# Shaping a minibinder against ADP-ribosylation/crystallin J1

The target is a bacterial protein annotated as ADP-ribosylation/crystallin J1, and the sequence here may be a single domain of it. Its site spans helices, strands and loops, mixing aromatic and aliphatic surfaces with charged side chains.

Target sequence: MRHEPEALLLYRPVNQQELDLIAASGWLRFPPRLPEQPIFYPVLHEDHAARIARNWNVPYYGVGYVLRFAIDADYADTFPVQNVGLPGHNELWVPAEELAEFNRHIIGQIEVVSVFKAG

The binder has 93 residues and faces the site mainly with its second and third helices.

Starting design: SKYKNLMDKLRDIDKNQKLSFEVPKRIFLLTSAYDITMEDDSLSEKEKDEKVKDAIKNAVHQLKIELKRLKKGSPFHKMVKILIELNEKALAQ

Folding the sequences together gives this model.
């Protein structure tokens, strides 16, 4: 009996509009990128996603959500990990044209794990 | 810090741009890195400058990758070019 492939947990800070699109997919996939959004940025650490949701999404949109999802770890290794300015600010850089394939490797459902609102 | 003027300019650009795409998030990430670094009392002034310099370099790297994927001549392409130029000028001081 072979060992099952490992899953990697990833996170995504989102606003209400993106959340509604994910919910409409049955919590199965992220929406396609707009032309001005050439790269999809899932992040590797929940606290990084929470900082963005609380400190960026809330001021810009009134609310921020942190999503968590699992993806095939071997597949995820095909994308570079990039640090984007702070310790622990690690994310994958998924080109927009790869997002449909990326979604097919998501294991299970995308879950809401935190909600932040303007106080 | 020698990078304060850059951060002030970046925040002013963010306030004056009504864009809901990844570029305003990139400005937020860089200015947050600056603020956290400058608040770290365990770092010397030299160490603070080096950490902020590295954050600026990482921001330039990211912006250049996005620039290659944006439609040439679009408002977003022009904005990203301006951000790259500002950050590179600050690195050269």
């Amino acid at each position: 009996m072979r060992h099952e492939p490992e899953a990697l947990l990833l996170y995504r800070p989102v606003n209400q509009q993106e959340l509604d699109l994910i919910a409409a997919s049955g919590w199965l996939r992220f929406p396609p990128r707009l032309p001005e959004q050439p790269i999809f940025y899932p992040v590797l650490h929940e606290d990084h996603a929470a900082r963005i949701a609380r400190n960026w999404n809330v001021p810009y949109y009134g609310v921020g959500y942190v999503l968590r999802f699992a993806i095939d770890a071997d597949y995820a290794d095909t994308f570079p990990v990039q640090n984007v300015g702070l310790p622990g600010h690690n994310e994958l850089w998924v080109p927009a044209e790869e997002l449909a394939e990326f979604n097919r490797h998501i294991i299970g459902q995308i879950e809401v794990v935190s909600v932040f609102k303007a106080g | 810090s020698k990078y304060k003027n850059l951060m002030d300019k970046l925040r002013d650009i963010d306030k004056n741009q009504k864009l809901s795409f990844e570029v305003p998030k990139r400005i937020f990430l860089l200015t947050s890195a600056y603020d956290i670094t400058m608040e770290d009392d365990s770092l010397s002034e030299k160490e603070k400058d080096e950490k902020v310099k590295d954050a600026i370099k990482n921001a330039v790297h990211q912006l250049k990758i996005e620039l290659k994927r944006l439609k040439k001549g679009s408002p977003f392409h022009k904005m990203v070019k301006i951000l790259i130029e500002l950050n590179e000028k600050a690195l050269a001081q």

All structures and effects on binding described here come from computer prediction, not from experiment. Each candidate is built on, and compared with, the best design so far, called the template.

## 1. R26Y

What happens when tyrosine replaces an arginine in the binder's second helix?

Result: The candidate greatly underperforms the starting design in silico. Binder Arg26 rests against target Tyr41 and forms a salt bridge with target Glu91. Neutral tyrosine cannot keep that charge pair, a plausible cause, though the predicted complex is too uncertain to show its contacts.

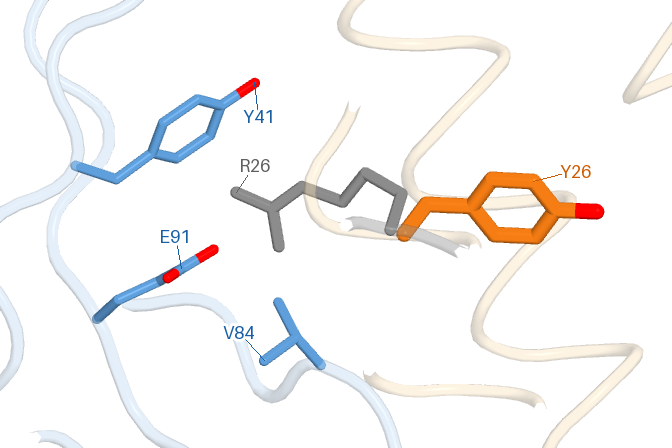
R26Y, with the old side chain gray, the new one orange, and target Tyr41, Val84 and Glu91 blue. Dashes in these pictures mark polar contacts in a single prediction; some don't hold up in repeat predictions, and the text doesn't count them.

## 2. A33S

Does adding a hydroxyl farther along helix 2 matter?

Result: The calculation has no real preference, and the template stays. Serine meets target Leu86 just as alanine does, suggesting that either small side chain fits.

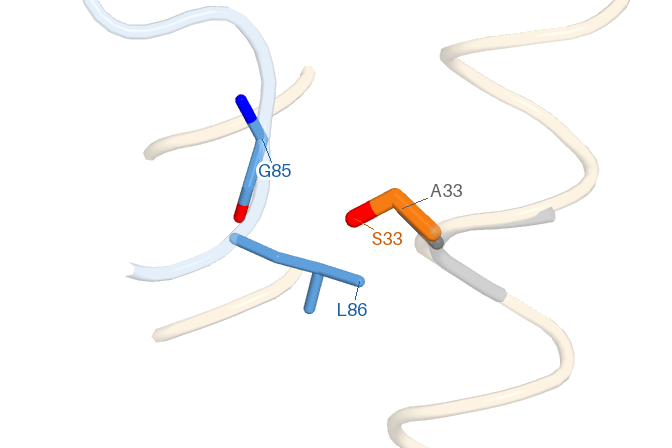
A33S beside target Gly85 and Leu86.

## 3. Q62N

What if an amide side chain in helix 3 is shortened by one carbon?

Result: The candidate is far superior by the score and becomes the template. Binder Gln62 hydrogen-bonds to target Tyr41, whereas Asn62 bonds to the backbone of target Asn83, and both touch target Trp93. The shorter amide probably suits the distance to that strand. Elsewhere, binder Phe28 gains target Ile52, and binder Glu22 trades a salt bridge with target Arg12 for a hydrogen bond to target Gln37.

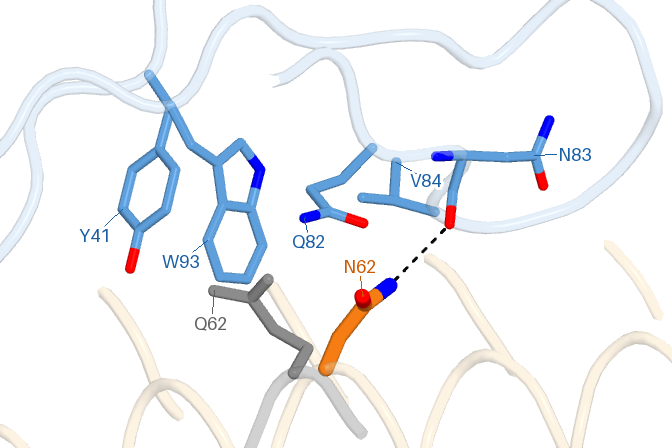
Q62N among target Tyr41, Asn83 and Trp93.

## 4. F28I and I36V

How do two smaller hydrophobic side chains fare in helix 2?

Result: The calculation strongly disfavors the pair. In the template, binder Phe28 covers target Ile52, Asn55 and Trp56, while binder Ile36 meets target Arg51 and Leu86. Trimming both may leave too little buried surface, but the candidate cannot be placed reliably, and neither substitution can be blamed alone.

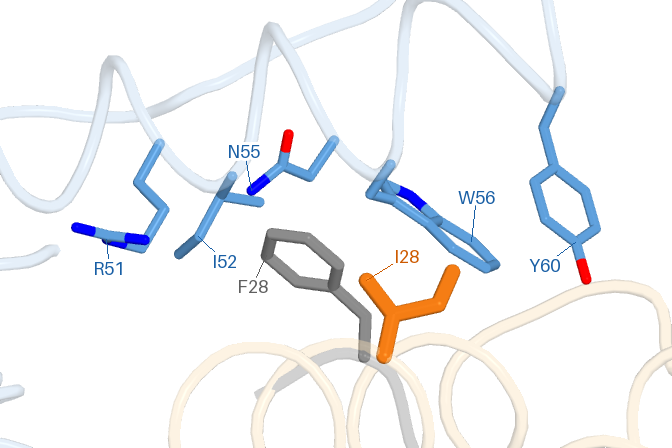
F28I facing target Ile52, Asn55 and Trp56.

## 5. P24Y and L70M

What about tyrosine early in helix 2, with methionine in the loop after helix 3?

Result: This candidate is far inferior by the score. Binder Pro24 touches target Tyr60, while its replacement meets target Trp56. Binder Leu70 lies against target Pro38, but methionine only grazes that residue and target Glu36. Binder Glu22 also loses its hydrogen bond to target Gln37, so the cost may be spread over several places.

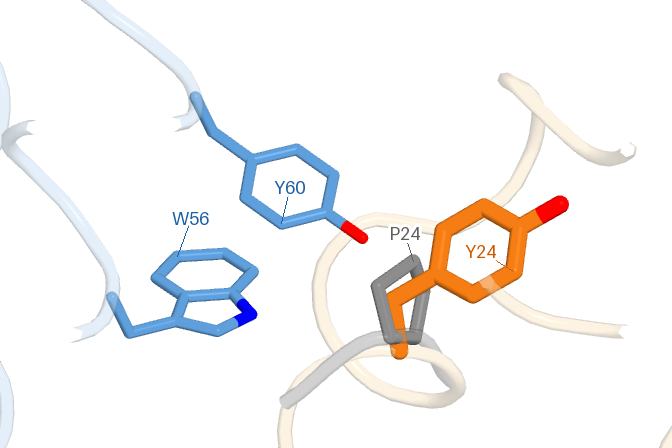
P24Y near target Trp56 and Tyr60.

## 6. L29I and A33F

Suppose a leucine in helix 2 becomes isoleucine and a nearby alanine becomes phenylalanine: what follows?

Result: In silico, the pair underperforms by a wide margin. Binder position 29 keeps target Val84 but loses target Ile52, and Phe33 meets the same target residues as alanine, Gly85 and Leu86. Binder Asn62 also loses its backbone hydrogen bond. The ring may be nudging the binder away, although the altered branching at 29 could also contribute.

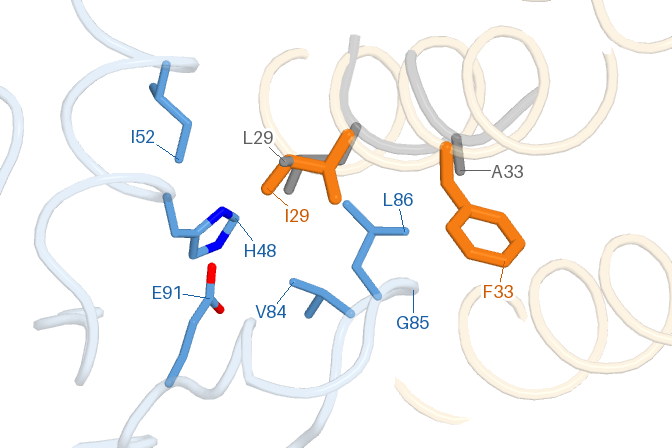
L29I and A33F with target Ile52, Val84, Gly85 and Leu86.

## 7. F28R

Can arginine stand in for an aromatic ring in helix 2?

Result: The substitution is heavily disfavored by the calculation. Binder Arg28 retains target Trp56 but gives up target Ile52 and Asn55. A flexible, charged chain seems a poor cover for this largely nonpolar patch.

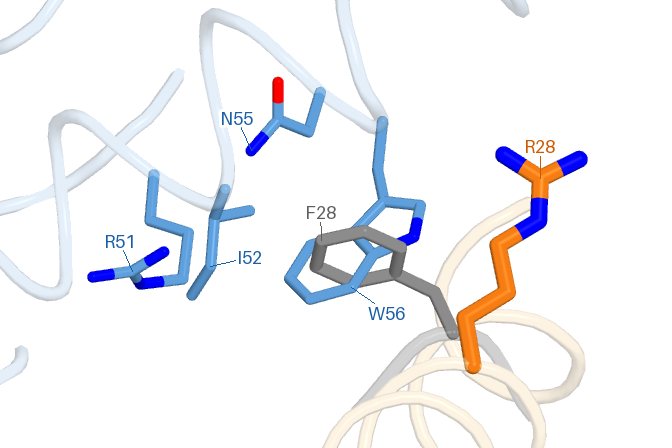
F28R against target Ile52, Asn55 and Trp56.

## 8. S32D

What does a negative charge do midway along helix 2?

Result: The candidate outperforms the template in silico, and S32D is carried forward with Q62N. Binder Ser32 hardly reaches target Arg51, whereas aspartate forms a salt bridge with it. That pairing likely outweighs the contacts lost at binder Phe21 and Glu22.

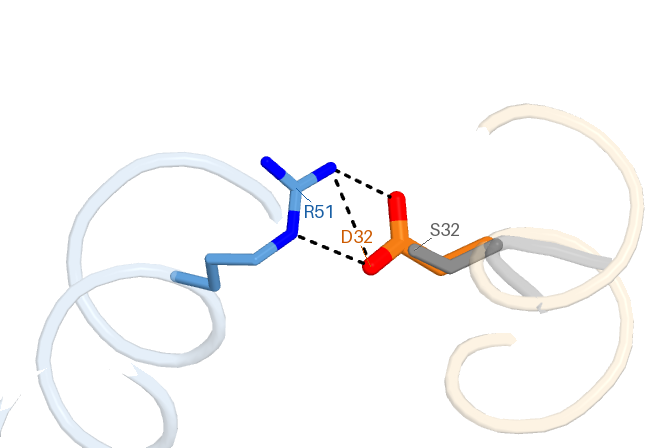
S32D next to target Arg51.

## 9. D14Y

Does it matter if tyrosine replaces an aspartate in helix 1?

Result: The two designs are about level by the score, so the template is kept. Binder position 14 exchanges a hydrogen bond to target Tyr60 for contact with target Trp56, while binder Phe28 loses target Ile52. The gain and losses may cancel.

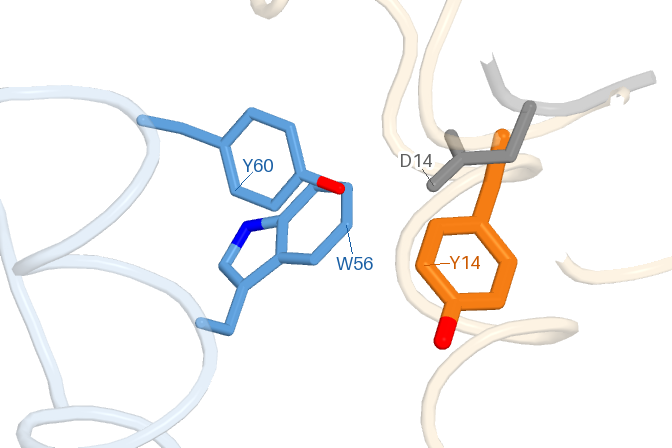
D14Y near target Trp56 and Tyr60.

## 10. R26A

What if the binder's Arg26 is cut back to alanine?

Result: The candidate is inferior by the score. Alanine makes no lasting contact with the target, leaving both Tyr41 and Glu91. This suggests that arginine's reach and positive charge are useful here.

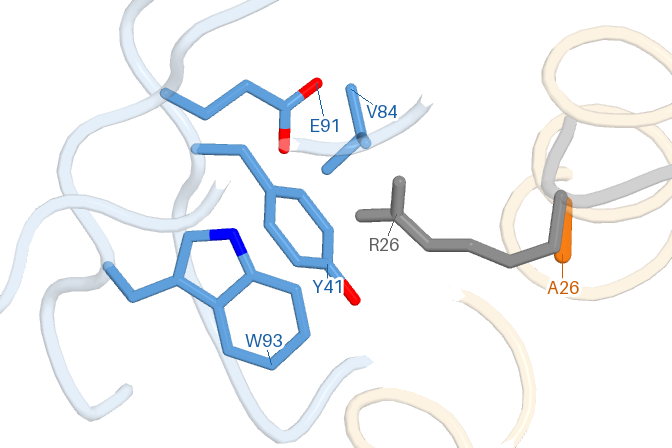
R26A with target Tyr41 and Glu91.

## 11. P24D and E66I

How does the binder respond to gaining an acid in helix 2 and swapping one for isoleucine in helix 3?

Result: The calculation strongly favors the pair, and both substitutions join the template. Binder Asp24 only brushes target Trp56 and Tyr60, where proline rests on the latter. Binder Ile66 forgoes glutamate's hydrogen bond to target Tyr41 but stays against target Trp93.

A nonpolar neighbor may suit that tryptophan better than a carboxylate, and aspartate often stabilizes the start of a helix. The contacts alone do not explain so large a gain or show which substitution supplies it.

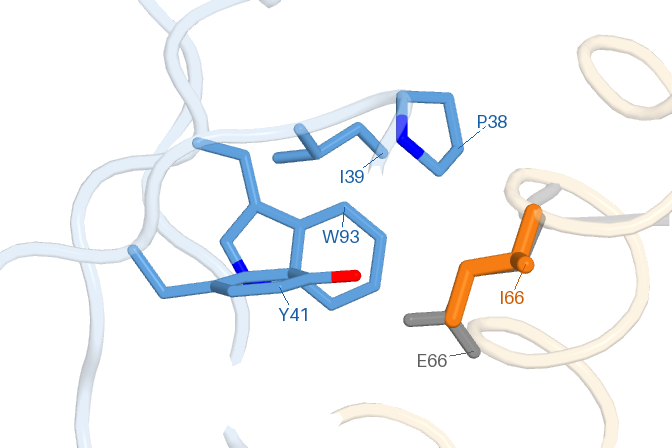
E66I among target Pro38, Ile39, Tyr41 and Trp93.

## 12. N62G and I65M

What comes of placing glycine and methionine one turn apart in helix 3?

Result: The candidate underperforms severely in silico. Binder Gly62 lacks the amide that bonds to target Asn83 and scarcely meets target Trp93. Binder Met65 still touches that tryptophan, but binder Ile66 no longer does. New contacts at binder Asp24, Asn58 and His61 apparently fail to compensate, and glycine may also loosen the helix.

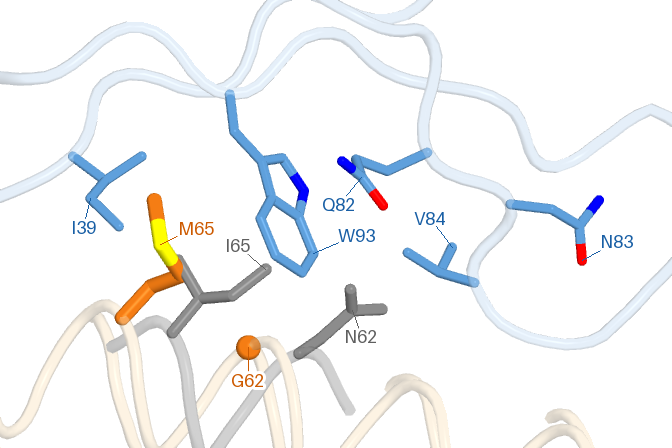
N62G and I65M beside target Ile39, Asn83 and Trp93.

## 13. D24E and R26E

What if two positions in helix 2 both become glutamate?

Result: By the score, this candidate is much inferior. Binder Glu24 makes fuller contact with target Trp56 and Tyr60, but binder Glu26 loses target Tyr41 and Glu91. Repulsion from Glu91 is a likely contributor, even though binder Lys25 now pairs with that acid.

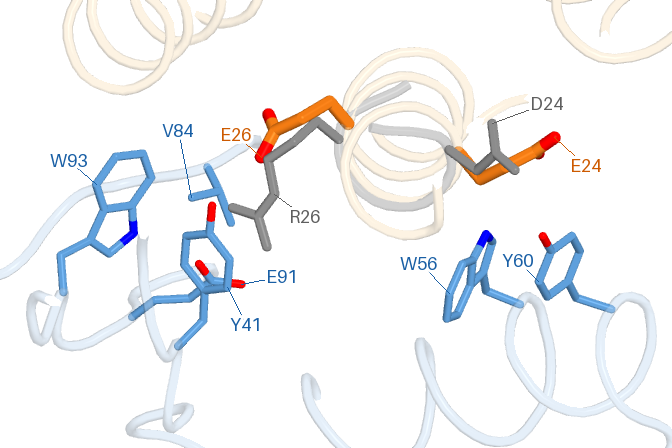
D24E and R26E with target Tyr41, Trp56, Tyr60 and Glu91.

## 14. S20H and E22D

How about histidine in the loop before helix 2, with a shorter acid just inside the helix?

Result: The candidate roughly matches the template in silico and is not adopted. Binder His20 meets target Gln37, where serine only skims target Glu36. Binder Asp22 loses target Tyr41 but keeps target Gln37 and the salt bridge to target Arg33, so charge may matter more than length there.

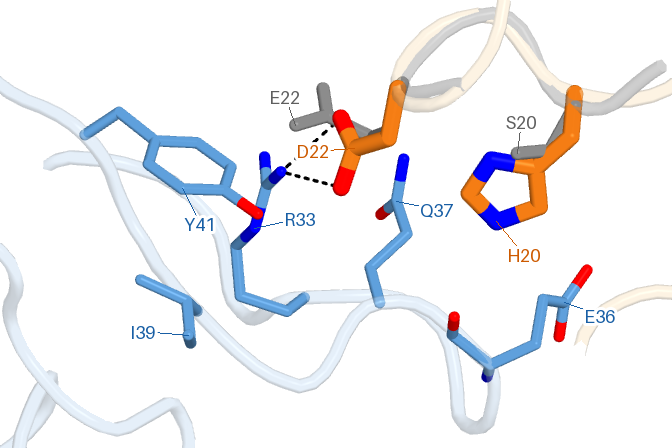
S20H and E22D near target Arg33, Glu36, Gln37 and Tyr41.

## 15. N62Y and I66F

What do two aromatic rings bring to helix 3?

Result: They are sharply disfavored by the calculation. Both keep contact with target Trp93, while binder Tyr62 adds target Val84 and binder Phe66 adds target Pro38. However, the hydrogen bond to the backbone of target Asn83 disappears, and extra bulk may be a poor exchange for it.

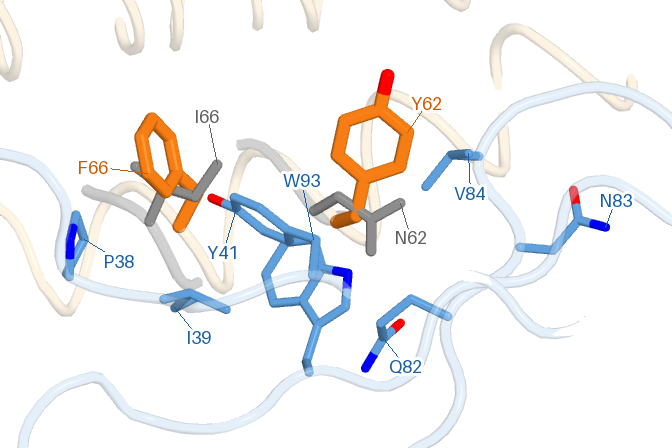
N62Y and I66F among target Pro38, Asn83, Val84 and Trp93.

## 16. I36R

What happens when arginine replaces isoleucine late in helix 2?

Result: The candidate underperforms in silico. Binder Arg36 keeps isoleucine's contacts with target Arg51 and Leu86 and adds a hydrogen bond to target His89. It also brings a positive charge close to that of Arg51, which probably costs more than the bond returns.

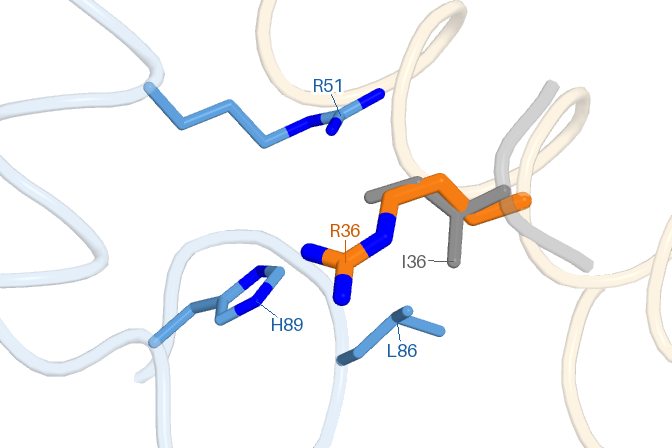
I36R beside target Arg51, Leu86 and His89.

## 17. R26F and I66F

How does phenylalanine fare when introduced into both helix 2 and helix 3?

Result: The calculation disfavors the pair by a large margin. Binder Phe26 finds no stable partner, forfeiting target Tyr41 and Glu91, and binder position 66 shifts from target Trp93 to target Pro38. The lost salt bridge fits the other results at 26, though either substitution could contribute.

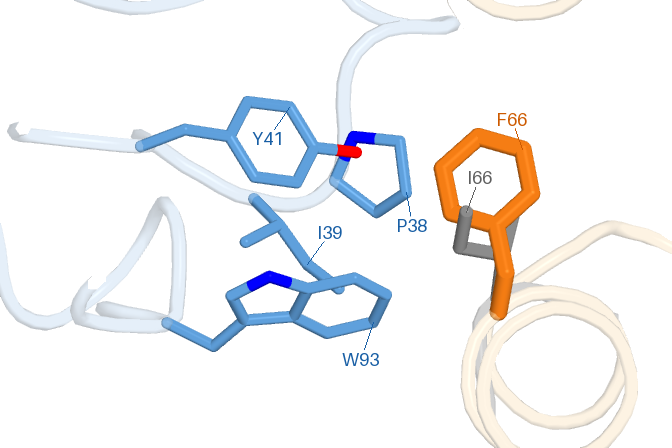
I66F with target Pro38, Ile39, Tyr41 and Trp93.

## What the target asks of a binder

The best design is candidate 11, carrying P24D, S32D, Q62N and E66I. It far outperforms the starting design in silico, and its interface is predicted with confidence.

Final design: SKYKNLMDKLRDIDKNQKLSFEVDKRIFLLTDAYDITMEDDSLSEKEKDEKVKDAIKNAVHNLKIILKRLKKGSPFHKMVKILIELNEKALAQ

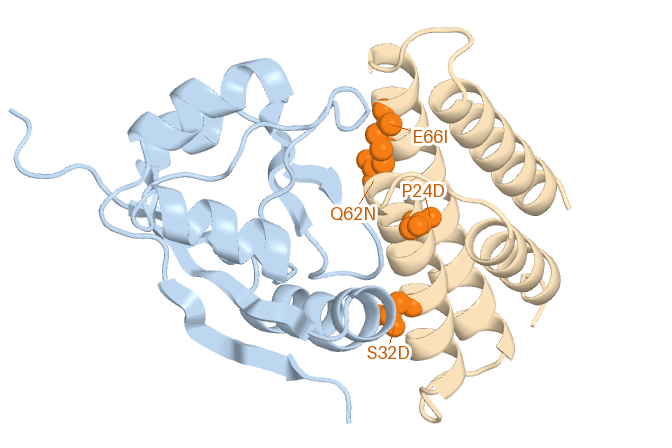
The final complex, with the target pale blue, the binder pale orange, and side chains that differ from the start as orange spheres.

Along binder helix 2, the predictions favor complementary charges: Arg26 for target Glu91, Asp32 for target Arg51, and apparently either acid at 22 for target Arg33. Among these they favor a nonpolar face, with Phe28 over target Ile52 and Trp56, Leu29 against target Ile52 and Val84, and Ile36 and a small residue at 33 beside target Leu86.

On binder helix 3, they favor the short amide of Asn62 at the backbone of target Asn83, with aliphatic Ile65 and Ile66 against target Trp93, although the gain with Ile66 is seen only together with Asp24. Binder Arg69 pairs with target Glu97 in both the starting and final models, but no candidate tests it.

The predictions disfavor replacing the binder's Arg26 or Phe28, or putting a positive charge beside target Arg51. New aromatic rings at binder positions 24, 33, 62 and 66 also warrant caution, though each appears only in a paired substitution. For predicted binding at this site, matching charge and side-chain length seems to count for more than adding contacts.